Engineer: The site is mostly loop, mixing exposed backbone, greasy patches and charged side chains. How does a small helical binder satisfy them all? The target is 2-amino-4-hydroxy-6-hydroxymethyldihydropteridine pyrophosphokinase from Prevotellaceae.

Target: MSKKRQLILALGTNHHRQENMRLAQAHLHDLLRDIEFSSSALTAAIGEFPGTYLNCVGRATTSLMLCELQTKFKAIEASCGDSREKREAGCIEMDIDILKYGEERLHEADWDRAYIQRLLIELYSR

Starting minibinder: QEELARRIFEAQKRGALKVYPRLSKELLEIARDNLKENRGAPMLFVAAGEISQEFAEDMIAGYDEMIETVEARIEELSQ

Modelled complex:
Amino acid sequence: MSKKRQLILALGTNHHRQENMRLAQAHLHDLLRDIEFSSSALTAAIGEFPGTYLNCVGRATTSLMLCELQTKFKAIEASCGDSREKREAGCIEMDIDILKYGEERLHEADWDRAYIQRLLIELYSR
Amino acid sequence: QEELARRIFEAQKRGALKVYPRLSKELLEIARDNLKENRGAPMLFVAAGEISQEFAEDMIAGYDEMIETVEARIEELSQ
Repeated sequence: MSKKRQLILALGTNHHRQENMRLAQAHLHDLLRDIEFSSSALTAAIGEFPGTYLNCVGRATTSLMLCELQTKFKAIEASCGDSREKREAGCIEMDIDILKYGEERLHEADWDRAYIQRLLIELYSR
Repeated sequence: QEELARRIFEAQKRGALKVYPRLSKELLEIARDNLKENRGAPMLFVAAGEISQEFAEDMIAGYDEMIETVEARIEELSQ
């Protein structure tokens, strides 16, 4: 019997933002049938390139192992047009991060960001 | 804190300006389109009360500098 684990995701894009968010969410719904997304919010970039990100968070359950999820999320990013070369030029067509997998928190620094906290509060207050 | 955000943006701009000369024409065209899209956001942040008008104007000037650099490089590679 496969164990179901809680999953929290963060999605972000700074290029073709509305279309890529729509595409990524559609692909994630195909993979994670119970996934629910927050509203989307604009933030200024904090990484190495300037820009504006559209962000959301999502919650789901999964019986997939962490490595399987990471592989599938890389495929979804690529289907939005993501590539290493574009990232090196400052273009993030889609970035899907796992913030929580079961009892484990990942991307610890992201949990302290105000927009992450606000979107999670929105999502979990439904 | 707006002063930290200014320092971050200025550092990001300086770094980007060093990268653009090394990019292929195709990547420069993508970067140009991305910069033009993102140039529109500073005034949205002003409307949301997140930054001052003065900082938004400085960011727009910074985006214009990056766009001009990218467009000049595209033209060089088109000869």

Analyst: By matching each patch in shape and chemistry. However plausible, the structures and binding effects here are all computed, not measured.

Engineer: The first trial is I8V/F9P, in the binder's first helix. I8 grazes target A45 and F9 rests on P50. Which binds more strongly, variant or parent?

Analyst: The parent, by a wide predicted margin. V8 meets A44 and G51, but P9 has no lasting contact, and binder Q12 loses backbone hydrogen bonds. Proline may distort the helix, though the substitutions aren't separated.

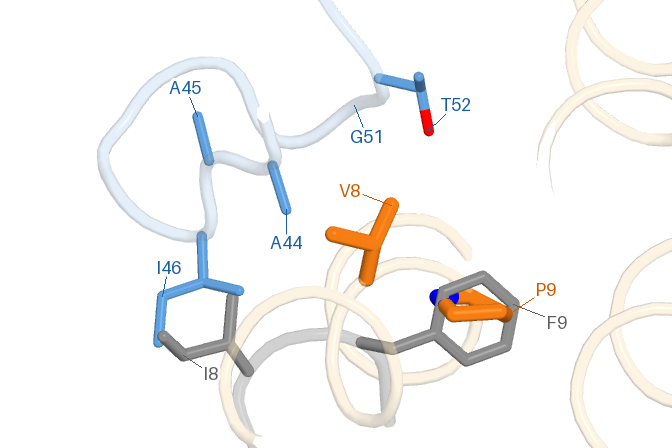
I8V/F9P near target A44, A45 and G51, with the old binder overlaid on the new pose: old side chains gray, new ones orange, target residues blue. The close-ups each come from a single predicted structure, whose polar contacts are dashed; only those that persist from model to model count as bonds in the text.

Engineer: A31, in the second helix, just brushes target A89. Does A31I make the binder stick better?

Analyst: No, predicted binding is much worse. I31 presses on A89, while target C91 trades binder I30 for N34. The added bulk may shift the helix.

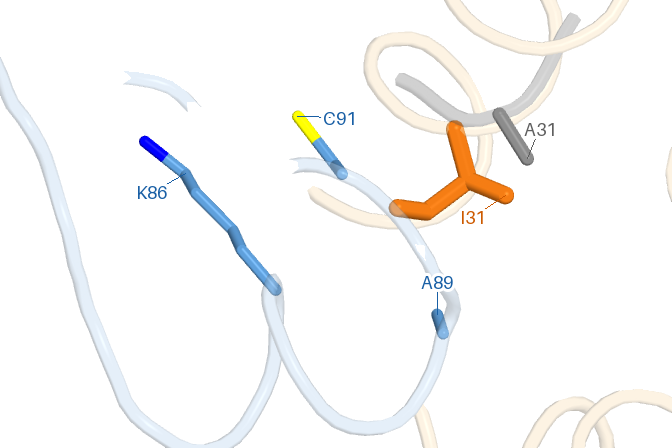
A31I beside target K86, A89 and C91.

Engineer: Q12 hydrogen-bonds to the target backbone at A45, G47 and F49, and lies against E48, F49 and P50. N34 hydrogen-bonds to target H15 and the N14 backbone. Does Q12N/N34Q do anything?

Analyst: Yes, it sharply weakens predicted binding, leaving no reliable placement. Both amides survive, so altered reach is a likely cause, at either position.

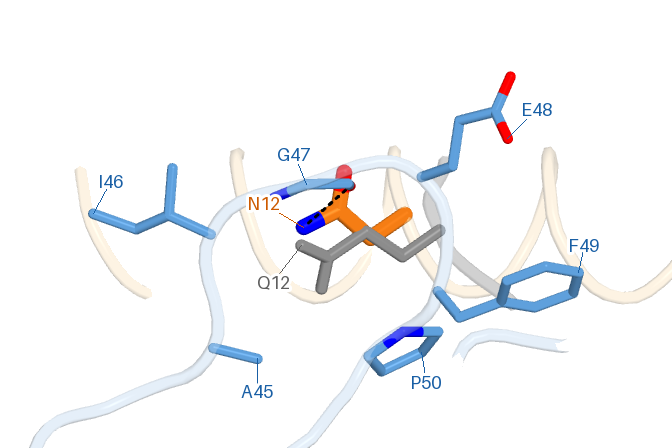
Q12N at the target loop from A45 to P50.

Engineer: L27 leans on target E85 and K86; F45 covers L42, T43, A44 and T52. Does L27M/F45N compromise recognition?

Analyst: Yes, severely in the prediction, and the binding arrangement becomes uncertain. A small amide probably can't replace a ring on that strand surface, but methionine may contribute too.

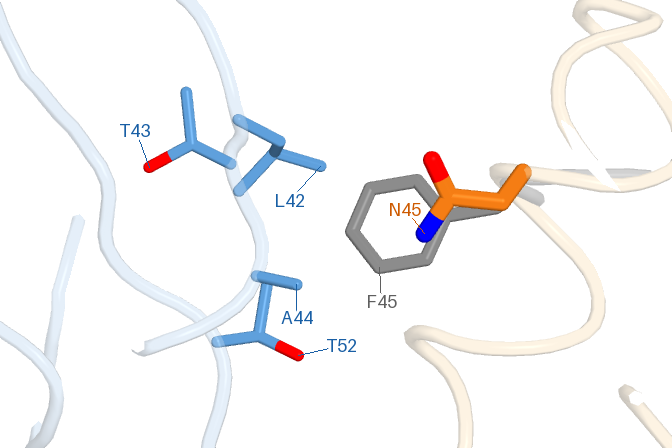
F45N overlaid on the earlier pose, by target L42, T43, A44 and T52.

Engineer: Loop residue L23 touches target A89, and I30 touches K86 and C91. Before I order L23A/I30L, does it hurt?

Analyst: Yes, predicted binding suffers badly, with no trustworthy docking. Shortening one side chain and rebranching the other may spoil the fit against this part of the target.

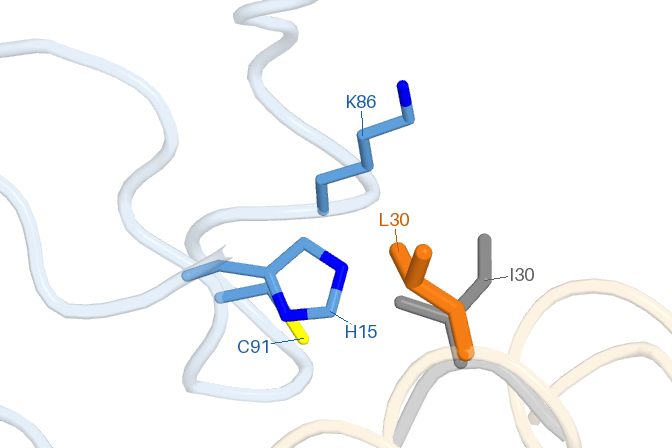
I30L near target H15, K86 and C91.

Engineer: F9M replaces only the ring on target P50. How does it rank against the parent?

Analyst: The parent is predicted to be far stronger, and the variant has no clear placement. Aromatic faces stack well on proline, which a flexible methionine probably can't reproduce.

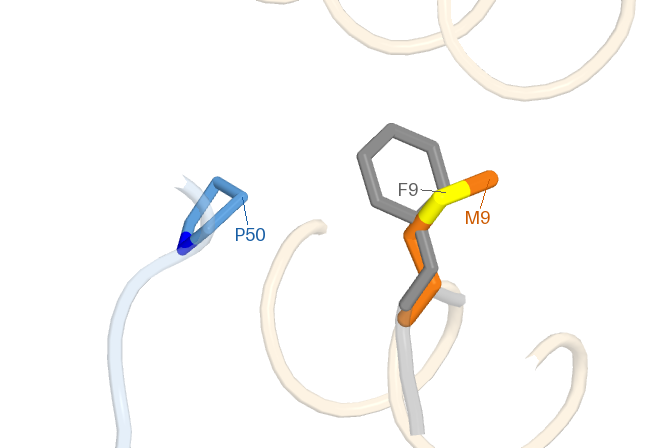
F9M overlaid on the earlier pose, beside target P50.

Engineer: F9V/E37L changes that ring and E37, which touches target R17 and hydrogen-bonds to the H16 backbone. Does it stick better?

Analyst: No, it is expected to bind much worse, and its position is unresolved. Valine lacks the aromatic face and leucine the polar tip; either could matter.

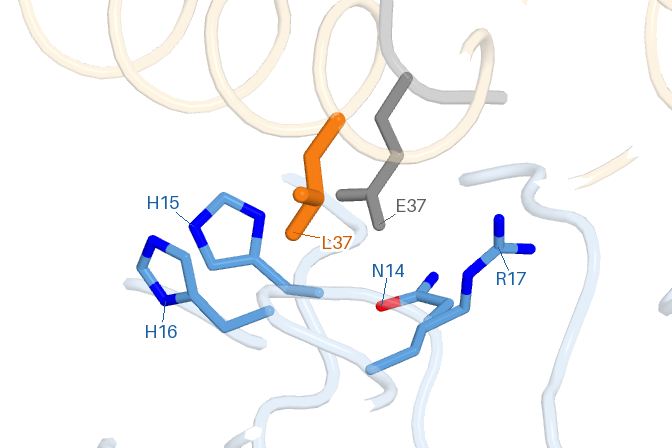
E37L near target N14, H15, H16 and R17.

Engineer: Q12E alters the glutamine bonded to the target's A45, G47 and F49 backbone. Any effect?

Analyst: Yes, a large predicted weakening, with no dependable complex. Glutamate has the same reach but can't donate hydrogen bonds, and it brings negative charge near target E48. Shape alone seems insufficient.

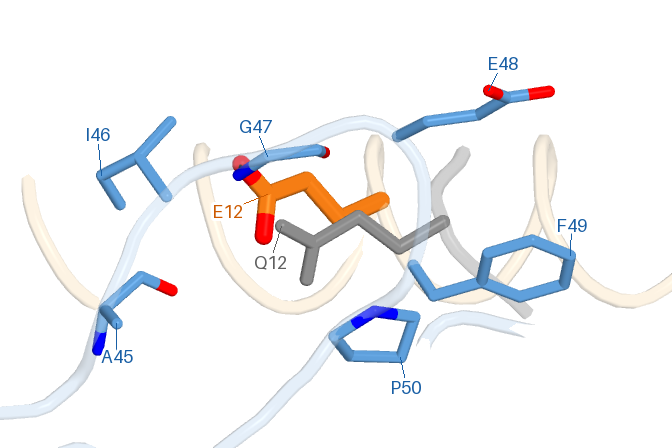
Q12E at target A45, G47, E48 and F49.

Engineer: A41, in the second helix, sits against target T52. Does A41D compromise recognition?

Analyst: No, predicted recognition improves, and this becomes the parent. D41 keeps that contact, hydrogen-bonds to T52 and forms a salt bridge with R17. These gains apparently outweigh binder N38's lost bond to the T52 backbone.

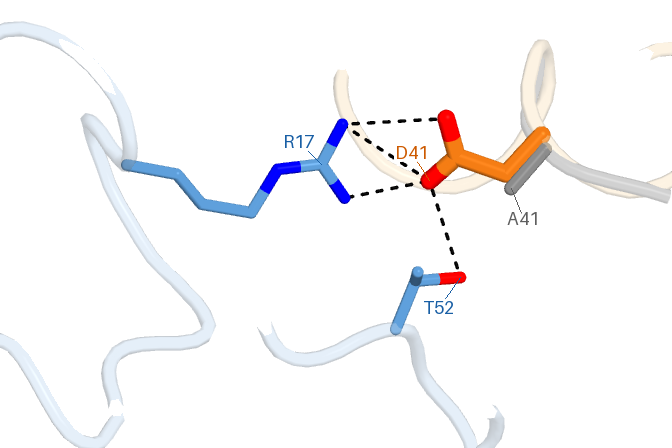
A41D with target R17 and T52.

Engineer: F45L replaces the ring over target L42, T43, A44 and T52. Does it hurt?

Analyst: Yes, modelled binding suffers greatly. L45 only skims L42, A44 and T52, and binder D41 loses its hydrogen bond to T52. Being hydrophobic isn't enough; the patch seems to need a broad side chain.

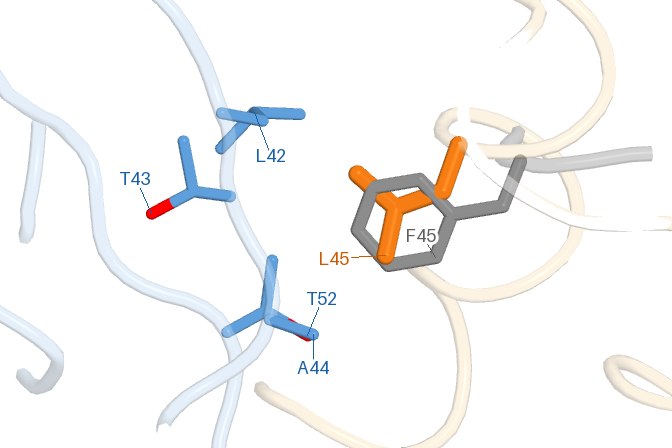
F45L over target L42, T43, A44 and T52.

Engineer: Y63, in the third helix, touches target P50 and hydrogen-bonds to the G51 backbone. How does Y63E rank?

Analyst: The two look equivalent in the prediction, so the parent stays. E63 holds no regular contact, and binder N38 leaves G51. Those interactions apparently add little.

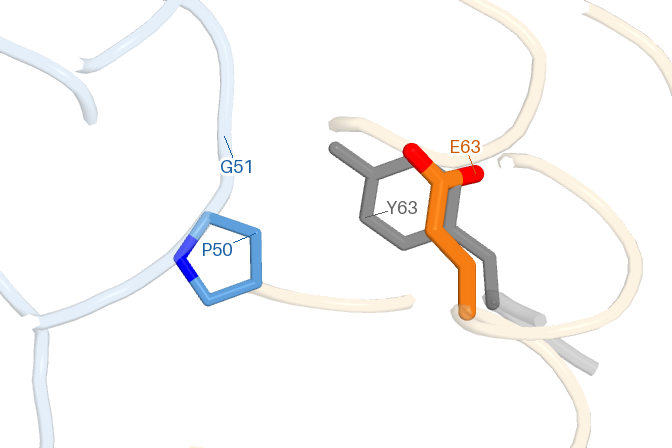
Y63E near target P50 and G51.

Engineer: F9 rests on target P50, and A16 on F49. Does F9V/A16L stick better?

Analyst: No, predicted binding falls steeply. Neither new residue keeps a contact, and Q12 loses its bonds to A45 and G47. Binder L4, R7 and I8 instead meet target A44 or I46, suggesting that the first helix slips.

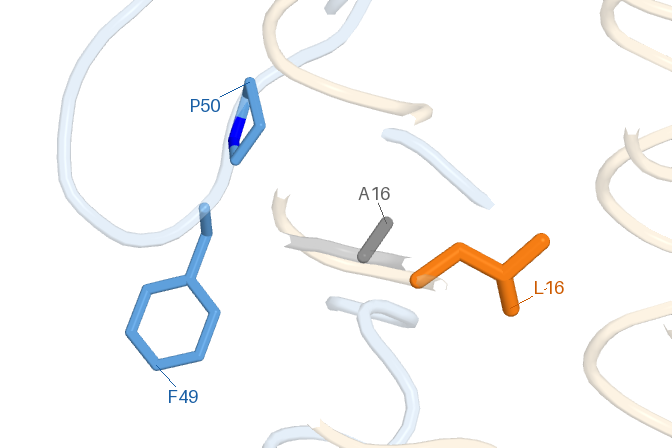
A16L near target F49 and P50.

Engineer: V19 touches target F49, while I30 touches K86 and C91. Does V19M/I30K do anything?

Analyst: Yes, it greatly weakens predicted binding. M19 keeps F49 and adds A89, but K30 loses C91, and binder A16 leaves F49. Placing lysine against target K86 may also cause repulsion.

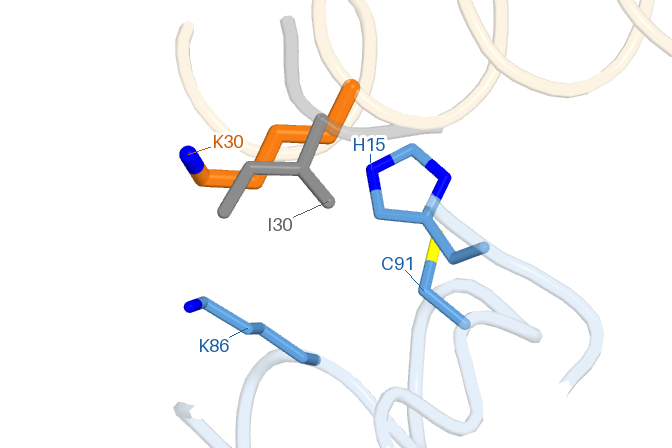
I30K near target H15, K86 and C91.

Engineer: D33 grazes target H15. In this parent, E37 salt-bridges to R17 and hydrogen-bonds to the H16 and R17 backbone. Does D33Y/E37D compromise recognition?

Analyst: No, predicted recognition is about unchanged, and the parent stays. Y33 lies against H15 and H16, hydrogen-bonding to the latter. The shorter D37 scarcely reaches R17, and binder N34 and N38 shed contacts. Gains and losses may cancel.

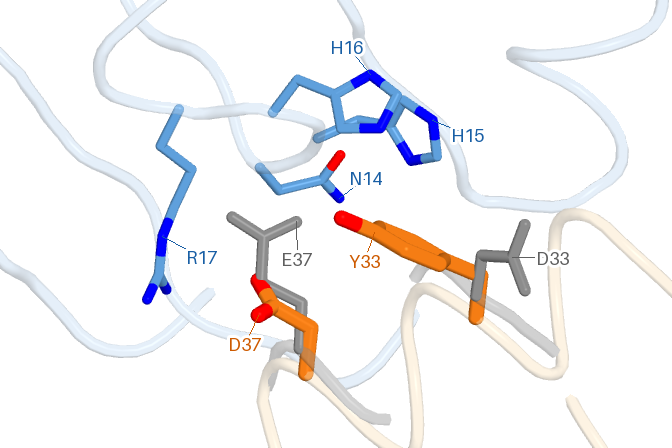
D33Y/E37D beside target H15, H16 and R17.

Engineer: Q12Y puts a ring where glutamine bonds to the backbone of the target's A45 to F49 stretch. Does it hurt?

Analyst: Yes, heavily, by prediction. Y12 finds no stable contact, and binder F9, A16 and V19 come away from P50 and F49. Glutamine probably anchors the whole helix to this loop.

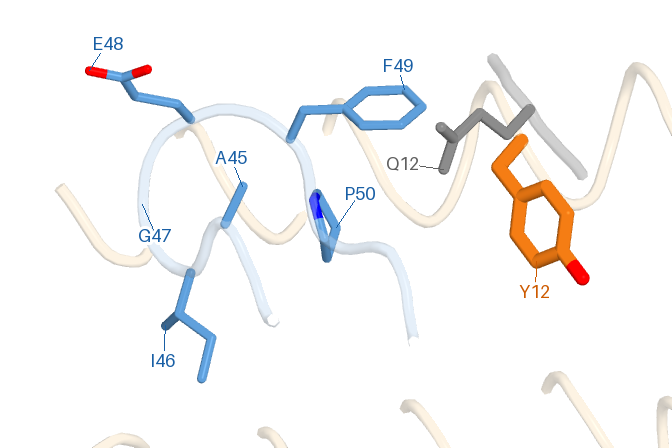
Q12Y at the target loop from A45 to P50.

Engineer: D33 grazes target H15, and N38 hydrogen-bonds to R17 and touches G51. How does D33E/N38Y rank?

Analyst: The variant appears stronger in the prediction and becomes the parent. E33 hydrogen-bonds to H16. Y38 lies against N14, G51 and T52, bonding to N14's side chain and backbone. Binder A16 gains P50, while N34 and E37 lose backbone bonds. Longer reach plausibly helps, but neither substitution can be credited alone.

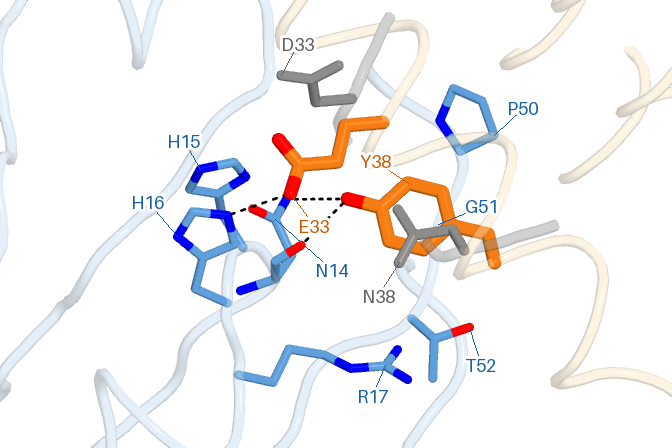
D33E/N38Y with target N14, H16, G51 and T52.

Engineer: E37 and D41 both salt-bridge to target R17, and D41 also bonds to T52. Does E37N/D41N stick better?

Analyst: No, expected binding is far worse, with no convincing placement. Neutral amides can't form salt bridges, so R17 probably needs an acidic partner.

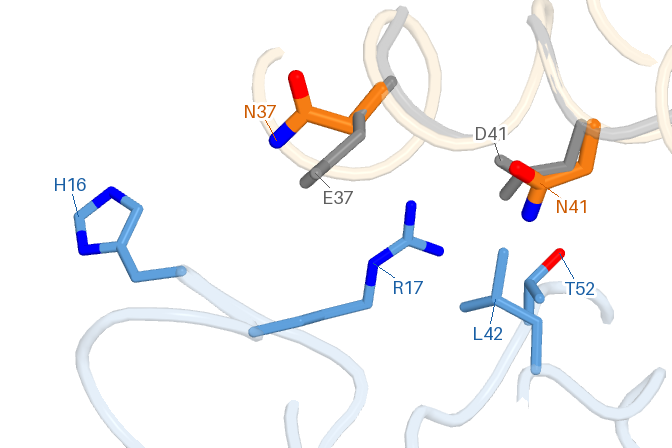
E37N/D41N overlaid on the earlier pose, near target R17 and T52.

Engineer: A16 now touches target P50, and F45 still covers L42, T43, A44 and T52. Does A16I/F45N do anything?

Analyst: Yes, predicted binding weakens markedly. I16 contacts F49 and P50, but N45 loses hold of the strands, and binder Y63 loses its G51 bond. Given F45L, the missing ring is the likelier cause.

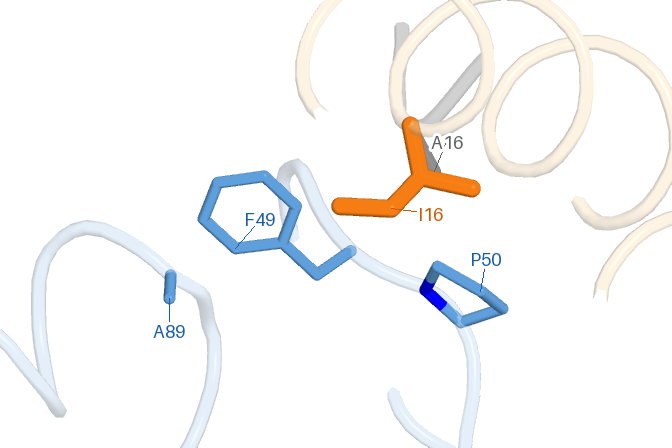
A16I near target F49, P50 and A89.

Engineer: L23 touches target A89, and L27 lies along E85, K86 and A89. Does L23I/L27K compromise recognition?

Analyst: Yes, predicted recognition drops drastically and the docking is uncertain. Charge near K86 or altered branching near A89 could be responsible; no contacts are available to settle it.

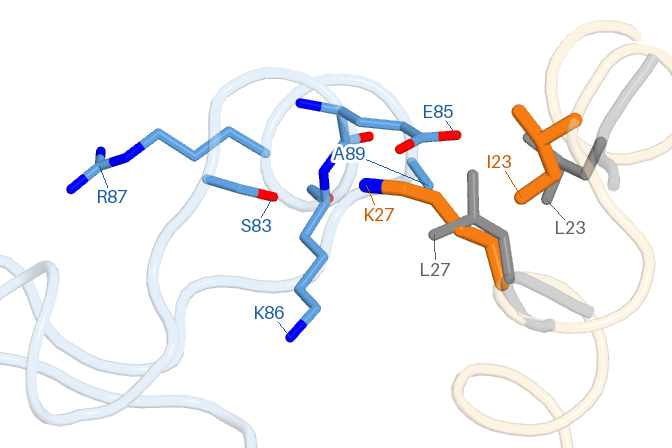
L23I/L27K overlaid on the earlier pose, near target E85, K86 and A89.

Engineer: Which design is best overall?

Analyst: The one carrying D33E/N38Y/A41D. It is predicted to bind far better than the start, with a confidently modelled interface.

Its sequence: QEELARRIFEAQKRGALKVYPRLSKELLEIARENLKEYRGDPMLFVAAGEISQEFAEDMIAGYDEMIETVEARIEELSQ

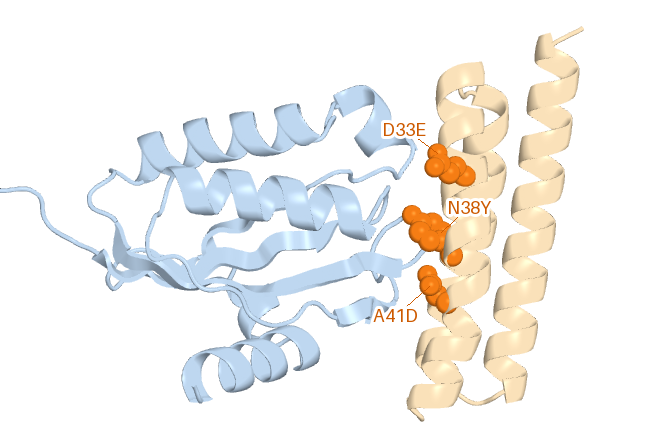
The final complex, target pale blue and binder pale orange, with side chains that differ from the start as orange spheres.

Engineer: So what does this target want from a binder?

Analyst: The predictions favor glutamine at binder position 12 to bond with the loop backbone, and phenylalanines at 9 and 45 to cover target P50 and the strand surface. They favor acids facing target R17, especially D41, supported by E37. E33 and Y38 help as a pair, reaching target H16 and N14.

They also favor keeping binder L23, L27 and I30 against the target's E85 to C91 region, though that evidence comes from paired substitutions. Y63 looks replaceable. Avoid changing the length or charge of Q12, removing either phenylalanine ring, adding bulk at 31, or neutralizing both acids beside target R17.